# Reviewing a nanobody against an arylsulfate sulfotransferase-like protein

The target is an arylsulfate sulfotransferase-like protein from Alphaproteobacteria, possibly a single domain of it: MSLVKRSLTLKGHRTSLALEPEFWQVLDETARSRKASLASVVDAIDGERPPEQALSSAVRVWVIRTLRRAART

The starting binder is a 121-residue nanobody (VHH): EVQLVESGGGTVQPGGSLRLSCEVSGTTIILFTPGWDRQAPGKQRELVATINIIGEINYADSVKGRFAISRDKDKNTVYLEMNNLKPEDTAVYYCDVGRYDFRTGKYDHSWGQGTQVTVSS

The two are predicted to dock like this:
């Protein structure tokens, strides 16, 4: 298993998040393209997810769904 | 709640240039993907340009090489630079922001009231 763990501060709390490198690449590129911190991107996802969905699951779903957005038809 | 205000439209002669702006305000827009649509009278709304979440840009074939989408350093303003304008570019231009909605499983769009661009010979 190639999970990579990173520690992030979200709303003043340290959180550990483990994701496959491919998801970290997208989050890092999102942060870079928005000129924002990685923590800000993850914090935004954390605030949007339903409480019953684990943060790692919400991040993975968000990455896939946002990258697979087709042009509007 | 997201609010979008388009500006920069007007009347220009063929070959002219305009720069459209979209100010996005309200909630944090860090997860939103910006774009521009247009609708000419009697036609369906069409996608003009988008920037995806990792910064990749797509254009409609009809505007490639003439239009450029960008977002500024402060991340709350989106631009469309329009060069070498043609009469067929005449339309209302809408700023479009999309985001994934975890509750519905759908990608939602918000857009403003639009700004008129008229290219008259």
């Amino acid at each position: 298993m190639s999970l990579v763990k990173r520690s992030l501060t979200l709303k003043g709390h340290r959180t550990s998040l483990a994701l496959e490198p491919e998801f970290w690449q997208v989050l890092d590129e999102t942060a870079r393209s928005r000129k924002a911190s990685l923590a800000s991107v993850v914090d935004a996802i954390d605030g949007e997810r339903p409480p019953e969905q684990a943060l790692s699951s919400a991040v993975r779903v968000w990455v896939i769904r946002t990258l697979r957005r087709a042009a509007r038809t | 709640e997201v609010q979008l205000v388009e500006s920069g439209g007007g009347t220009v002669q063929p070959g002219g240039s305009l720069r459209l702006s979209c100010e996005v305000s309200g909630t944090t827009i860090i997860l939103f993907t910006p774009g521009w649509d247009r609708q000419a009278p009697g036609k369906q709304r069409e996608l003009v340009a988008t920037i995806n979440i990792i910064g990749e840009i797509n254009y409609a074939d009809s505007v490639k090489g003439r239009f450029a989408i960008s977002r500024d350093k402060d991340k709350n303003t989106v631009y469309l630079e329009m060069n070498n304008l043609k009469p067929e570019d005449t339309a209302v231009y809408y700023c479009d922001v999309g985001r994934y909605d975890f509750r519905t499983g759908k990608y939602d769009h918000s857009w403003g009231q639009g700004t008129q661009v008229t290219v008259s010979s």

The site is largely helical. The target presents a hydrophobic patch, including Val41, Ala44, Ile45 and Trp62, among the charged residues Arg34, Glu48, Arg65, Arg69 and Arg72. All three binder CDRs touch it. Numbering runs sequentially along each chain, without an antibody scheme.

All structures and binding effects here come from prediction, and none from laboratory measurement. Each mutant is built on and compared with the parent, the best design so far.

## 1. I29F/I30F/F102L/Y107K

Per the model, I29F/I30F/F102L/Y107K probably impairs recognition of the target severely. In the parent, binder Ile29 and Ile30 make backbone hydrogen bonds to target Arg34, Ile30 also rests on Val41, and Phe102 and Tyr107 pack from CDR3. The mutant has no reliable docked structure. Added CDR1 bulk, a smaller residue 102 or lysine near target Arg69 could each contribute.

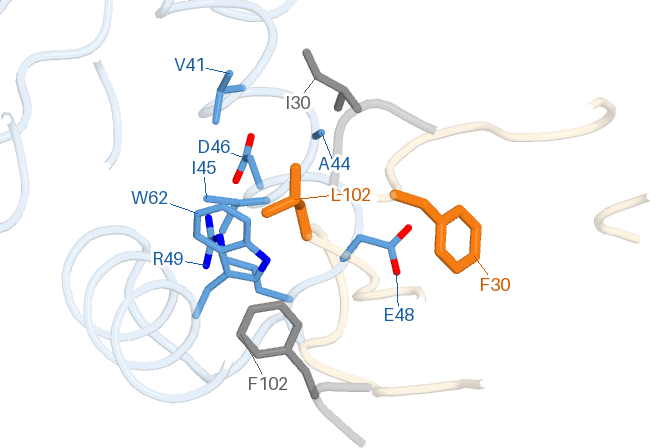
F102L and I30F, overlaid on the parent's pose near target Val41, Ile45 and Trp62, with old side chains gray, new ones orange and target residues blue. The close-ups each come from a single predicted structure, whose polar contacts are dashed; a bond that most other predictions lack is treated as absent in the text.

## 2. F102Y

Predicted engagement of the target falls sharply with F102Y. Binder Phe102 lies against target Ile45, Glu48, Arg49, Pro50, Gln53, Ala58 and Trp62, whereas the tyrosine mutant cannot be placed with confidence. Only a hydroxyl has been added, which suggests that this pocket lacks room or a partner for a polar tip.

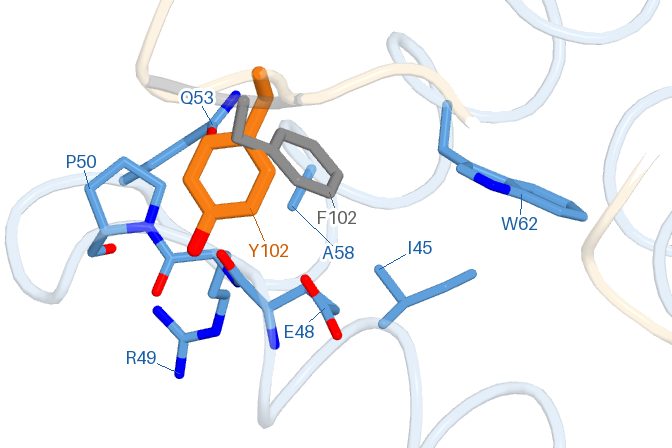
F102Y overlaid on the parent's pose, with target Ile45, Pro50, Ala58 and Trp62.

## 3. F32L/I53E/G55S/F102P

Computed affinity after F32L/I53E/G55S/F102P stands far below the parent's, and no dependable pose emerges. Binder Ile53 packs against target Thr30, Trp62, Thr66 and Leu67, mostly nonpolar company for a glutamate. Proline removes the ring at 102 and constrains CDR3. Neither effect can be separated from the mutations at 32 and 55.

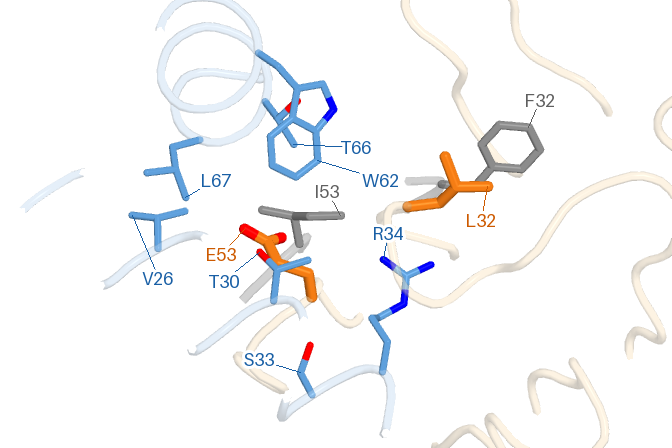
I53E and F32L overlaid on the parent's pose, with target Arg34, Trp62 and Leu67.

## 4. I29V/F32S/I53G/T104K

If I29V/F32S/I53G/T104K is tested, it is expected to come out ahead of the parent. Binder Gly53 gives up the isoleucine's packing but makes backbone hydrogen bonds to target Arg34 and Arg69. Ser32 keeps its backbone bond to Arg34, Val29 loses its own, and Lys104 has no lasting contact.

Elsewhere, binder Thr27 and Leu31 reach target Glu48 and Lys73 reaches Ala36, while the Arg99 salt bridge to Glu48 disappears. Smaller side chains may let the loops reseat, though no mutation is isolated. This mutant becomes the parent.

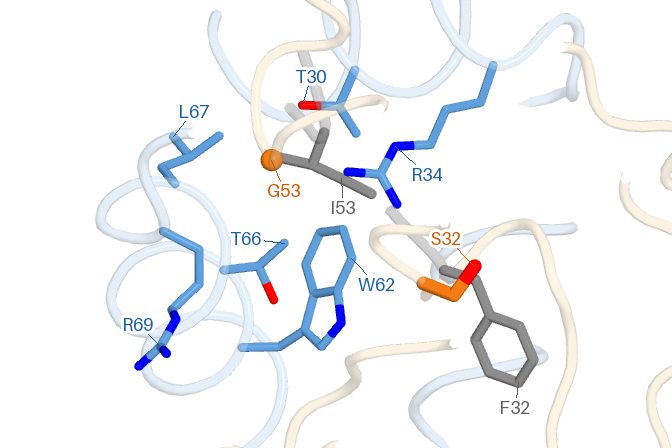
I53G and F32S with target Arg34, Trp62, Leu67 and Arg69.

## 5. F102G

Per the model, F102G probably weakens recognition drastically. Glycine offers nothing to replace the ring's packing on target Ile45, Pro50, Ala58 and Trp62, and the complex becomes uncertain. Extra CDR3 flexibility may compound the loss.

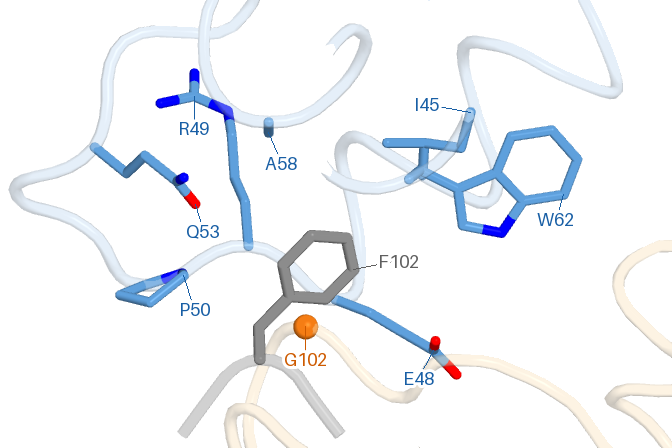
F102G with target Ile45, Pro50, Ala58 and Trp62.

## 6. Y107E

Engagement by the Y107E mutant wanes in the prediction. Binder Tyr107 lies along target Arg65, Thr66 and Arg69, while the glutamate only grazes Arg69. Binder Arg99 regains its salt bridge to target Glu48, but the bonds from Thr27 to Glu48 and Gly53 to Arg69 go. On this parent, packing is apparently surrendered without a charge pair forming at 107.

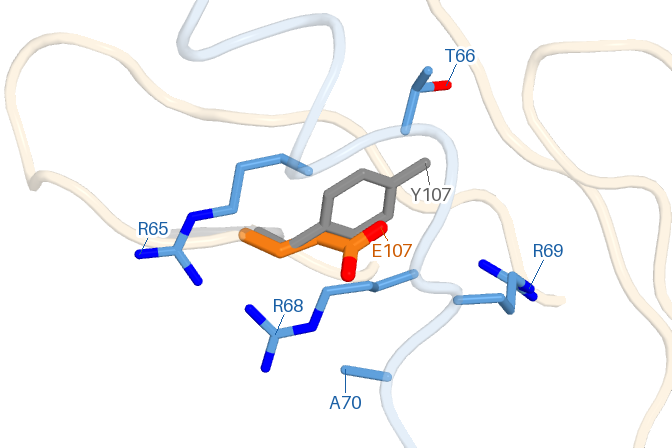
Y107E with target Arg65, Thr66 and Arg69.

## 7. T50W/D96E/Y100I/F102H

Affinity after T50W/D96E/Y100I/F102H is predicted to lie far below the parent's, with no trustworthy binding geometry. The mutations alter binder Asp96, which pairs with target Arg72, and Tyr100, which covers Val61 and Arg65. They also add bulk at 50 and a polar ring at 102. Any of these could be responsible.

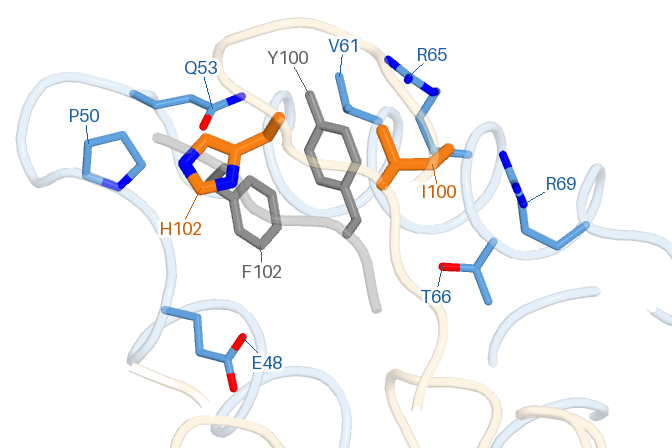
F102H and Y100I overlaid on the parent's pose, with target Pro50, Val61 and Arg65.

## 8. T33L/Y100L/F102I/R103E

If tested, T33L/Y100L/F102I/R103E is expected to trail the parent by a wide margin. The model finds no convincing complex. Aliphatic side chains may fit poorly where the binder's rings at 100 and 102 lay. However, Arg103, which rests on target Pro50, also reverses charge, and Thr33 grows beside target Thr66, so the cause stays open.

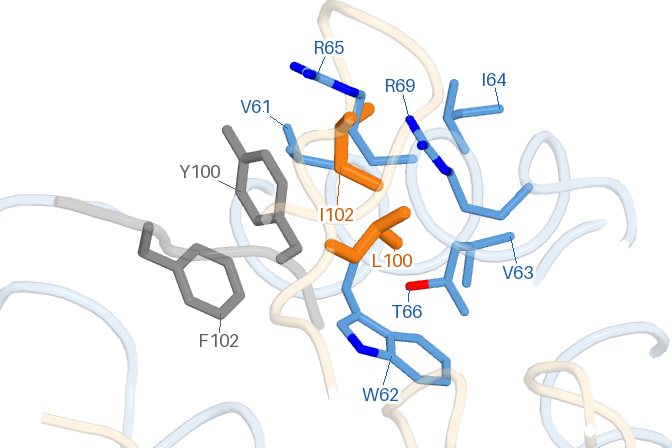
F102I and Y100L overlaid on the parent's pose, with target Val61, Trp62 and Arg65.

## 9. I54L

Per the model, I54L probably leaves recognition intact. Binder Leu54 keeps the contact with target Leu67 and adds Ala70, while Gly53 loses its backbone bond to Arg69. This edge of the site seems to accept either isomer. The parent keeps Ile54.

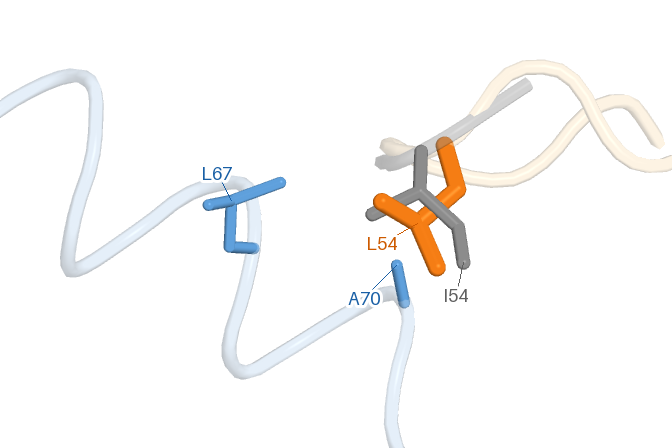
I54L with target Leu67 and Ala70.

## 10. L31F

Modelled engagement drops steeply with L31F. Binder Leu31 nests among target Ala44, Ile45, Glu48 and Trp62, and with phenylalanine no clear pose remains. Both residues are hydrophobic, so size or shape is the likelier problem.

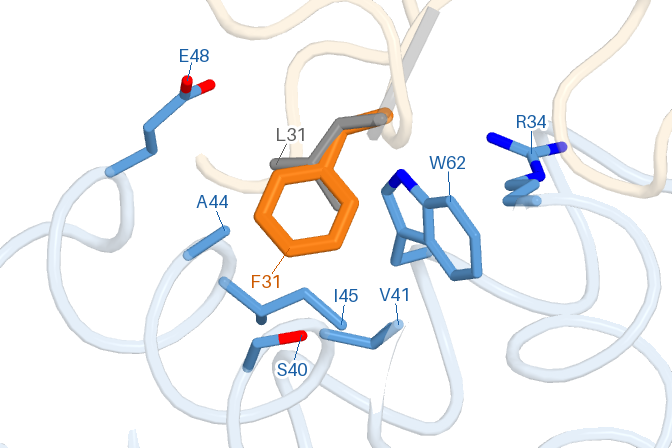
L31F overlaid on the parent's pose, with target Ala44, Ile45, Glu48 and Trp62.

## 11. G105P

Predicted affinity after G105P stands well beneath the parent's. The backbone of binder Gly105 hydrogen-bonds to target Arg65, which proline only brushes. Binder Gly53 and Ile54 also lose contacts with target Arg69 and Leu67. Proline's restricted backbone may reshape CDR3 and shift the whole nanobody.

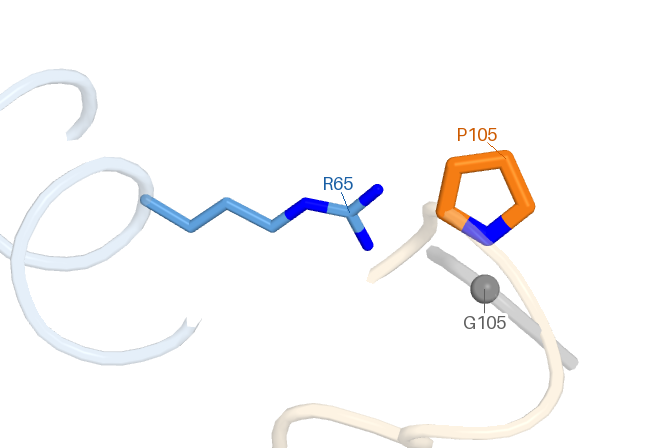
G105P with target Arg65.

## 12. S32I/N52S

If S32I/N52S is tested, the model expects it to outperform the parent. Binder Ile32 loses the backbone bond to target Arg34, and Ser52 has only a glancing contact there. Binder Arg99 recovers its salt bridge to target Glu48, but the bonds from Gly53 to Arg69 and Gly105 to Arg65 vanish. These contacts do not clearly explain the gain. Both mutations are carried forward.

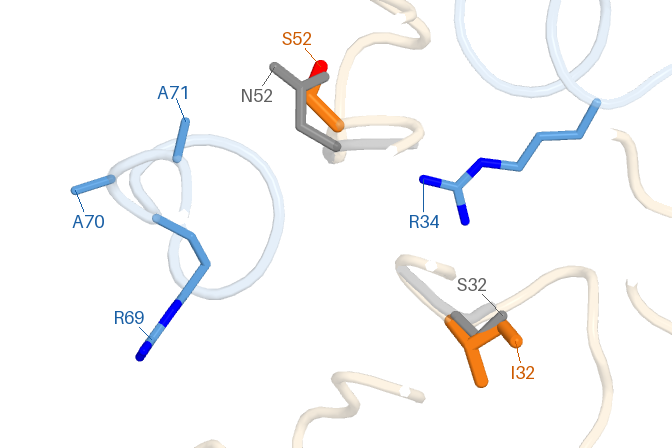
N52S and S32I with target Arg34, Arg69, Ala70 and Ala71.

## 13. L31F/Y107I

Per the model, L31F/Y107I probably damages recognition badly, leaving no credible pose. In this parent, binder Leu31 both fills its niche and makes a backbone hydrogen bond to target Trp62, while Tyr107 rests on Arg69. L31F alone was similarly disruptive in mutant 10, so little can be concluded about Ile107.

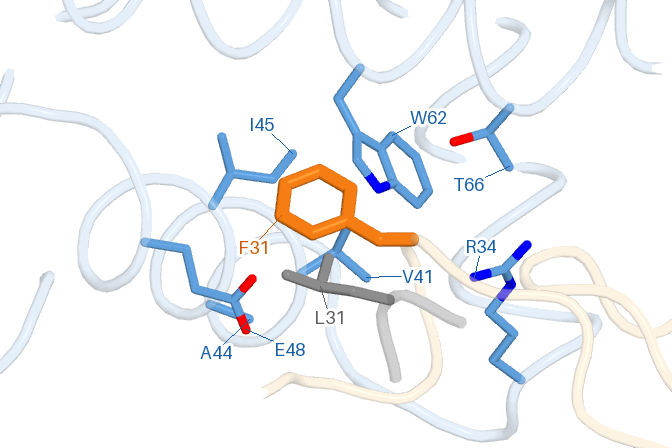
L31F overlaid on the parent's pose, with target Val41, Ala44, Ile45 and Trp62.

## 14. G53N/I54V/D96G/R99T

Computed engagement declines greatly with G53N/I54V/D96G/R99T, and the docking becomes unreliable. The mutations remove the charges that pair binder Asp96 with target Arg72 and binder Arg99 with target Glu48. They also add a side chain at 53, beside target Arg34, and shorten the one on Leu67. Lost charge pairing is a plausible cause, but it is not isolated.

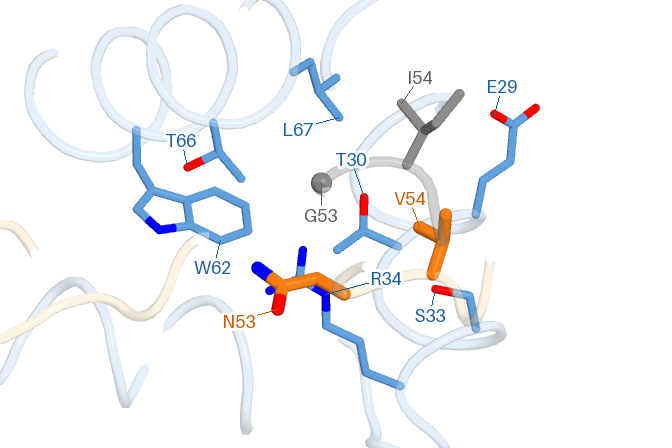
I54V and G53N overlaid on the parent's pose, with target Ser33, Arg34 and Leu67.

## 15. Y107E

Predicted affinity after Y107E stands above that of the parent. Here binder Tyr107 packs only on target Arg69, and the glutamate forms salt bridges with Arg65 and Arg69. Binder Thr33 also settles on Arg69, while Ile54 slips off Leu67.

The same mutation lost ground in mutant 6, and the two parents differ only by S32I/N52S. That pair seems to leave less tyrosine packing to lose and to bring the carboxylate within reach of the arginines. Glu107 joins the parent.

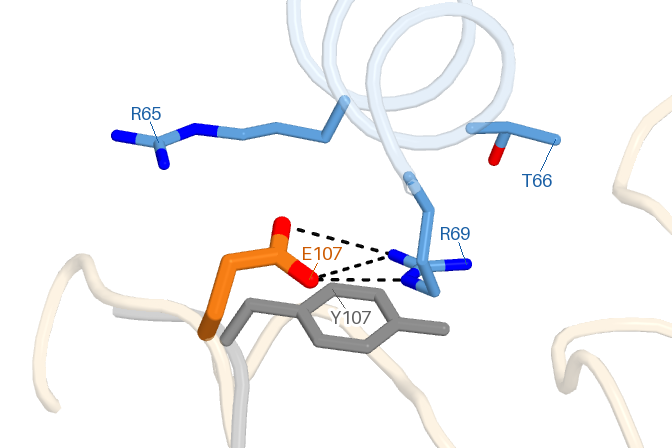
Y107E with target Arg65, Thr66 and Arg69.

## 16. G98L

If tested, G98L is predicted to fall behind the parent. Binder Gly98 hardly meets target Arg69, whereas leucine packs on Arg69 and Arg72. Yet binder Asp37 loses its salt bridge to Arg72, and Leu31 its backbone bond to target Trp62. The added bulk may displace more useful interactions than it supplies.

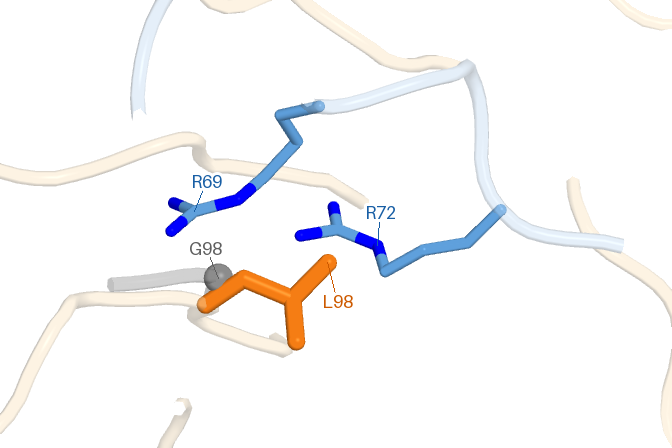
G98L with target Arg69 and Arg72.

## 17. L31I/I54G

Per the model, L31I/I54G probably impairs recognition heavily, and no pose is well supported. Binder Ile54 only skims the target in this parent, while Leu31 packs against target Ala44, Ile45, Glu48 and Trp62. Suspicion therefore falls on isoleucine's different branching at 31, although glycine could also loosen CDR2.

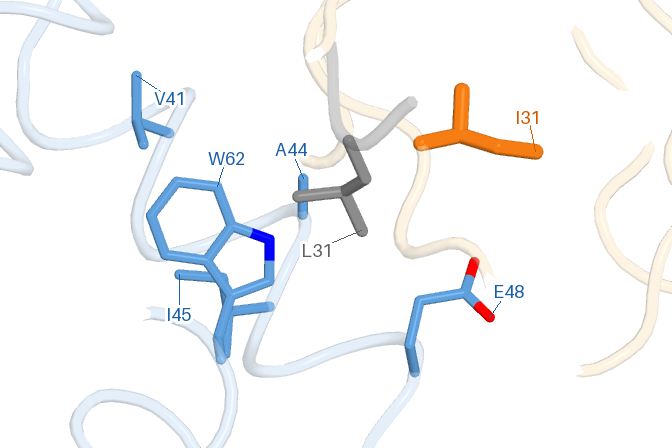
L31I with target Ala44, Ile45, Glu48 and Trp62.

## 18. G98A/F102A

Engagement by G98A/F102A weakens in the model. Binder Ala98, like the glycine, just grazes target Arg69. Ala102 only skirts the pocket and no longer reaches target Ile45, Ala58 or Trp62. Binder Arg103 gains packing on target Glu48, but Leu31 loses its bond to Trp62.

The emptied pocket is the likely cost. A pose survives, unlike with other replacements of Phe102, perhaps because this later parent is better anchored elsewhere.

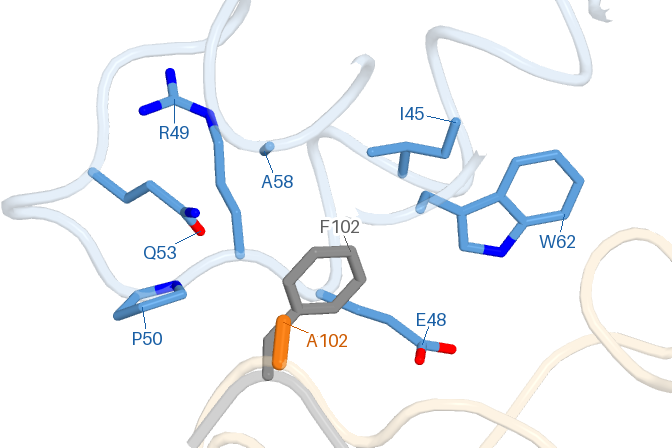
F102A with target Ile45, Pro50, Ala58 and Trp62.

## 19. T27R

Modelled affinity after T27R stands far below the parent's. Binder Arg27 turns the threonine's hydrogen bond with target Glu48 into a salt bridge, and Thr28, Ile30 and Ile32 gain contacts. However, binder Leu31 loses its packing on Glu48 and its bond to Trp62, and Lys73 leaves target Ala36. Accommodating the long arginine may pull CDR1 out of position.

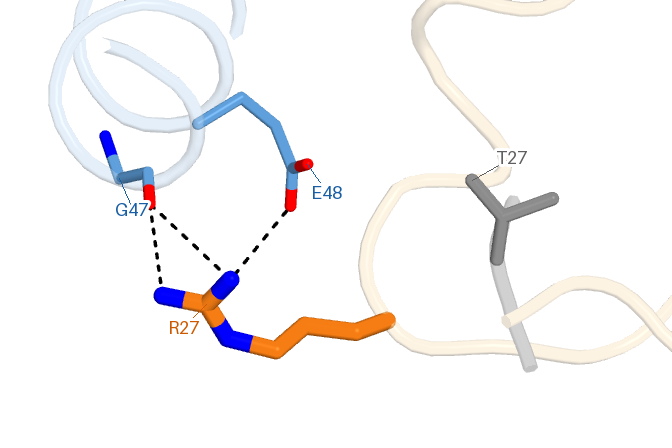
T27R with target Gly47 and Glu48, the parent overlaid on the mutant's pose.

## What the predictions favor

The best design is mutant 15, which carries I29V/F32I/N52S/I53G/T104K/Y107E relative to the start. It has a confidently modelled interface and is predicted to bind far better than the starting nanobody.

Its sequence is: EVQLVESGGGTVQPGGSLRLSCEVSGTTVILITPGWDRQAPGKQRELVATISGIGEINYADSVKGRFAISRDKDKNTVYLEMNNLKPEDTAVYYCDVGRYDFRKGKEDHSWGQGTQVTVSS

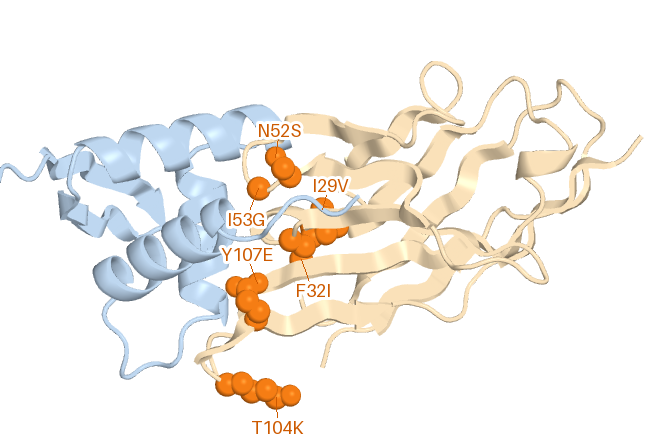
The whole final complex, with the target pale blue, the binder pale orange and side chains that differ from the start as orange spheres.

The predictions favor hydrophobic anchors of exact shape around target Ile45 and Trp62: leucine at binder position 31 and phenylalanine at 102. Every mutant altering either fares worse, including the single mutations L31F, F102Y and F102G.

Around these anchors, they favor complementary charge. Binder Asp37 and Asp96 pair with target Arg72, and binder Arg99 with target Glu48. Glutamate at 107 helps when it can reach target Arg65 and Arg69, as it does with Ile32 and Ser52 present. The backbones of binder Ile30 and Gly53 hold target Arg34, and Tyr100 covers target Val61 and Arg65, though these positions are never varied alone.

The predictions argue for keeping a short polar side chain at binder position 27 and glycine at 98 and 105. Avoid arginine at 27, bulk at 98 and proline at 105, and distrust any new contact that comes at the expense of Leu31's fit against the target.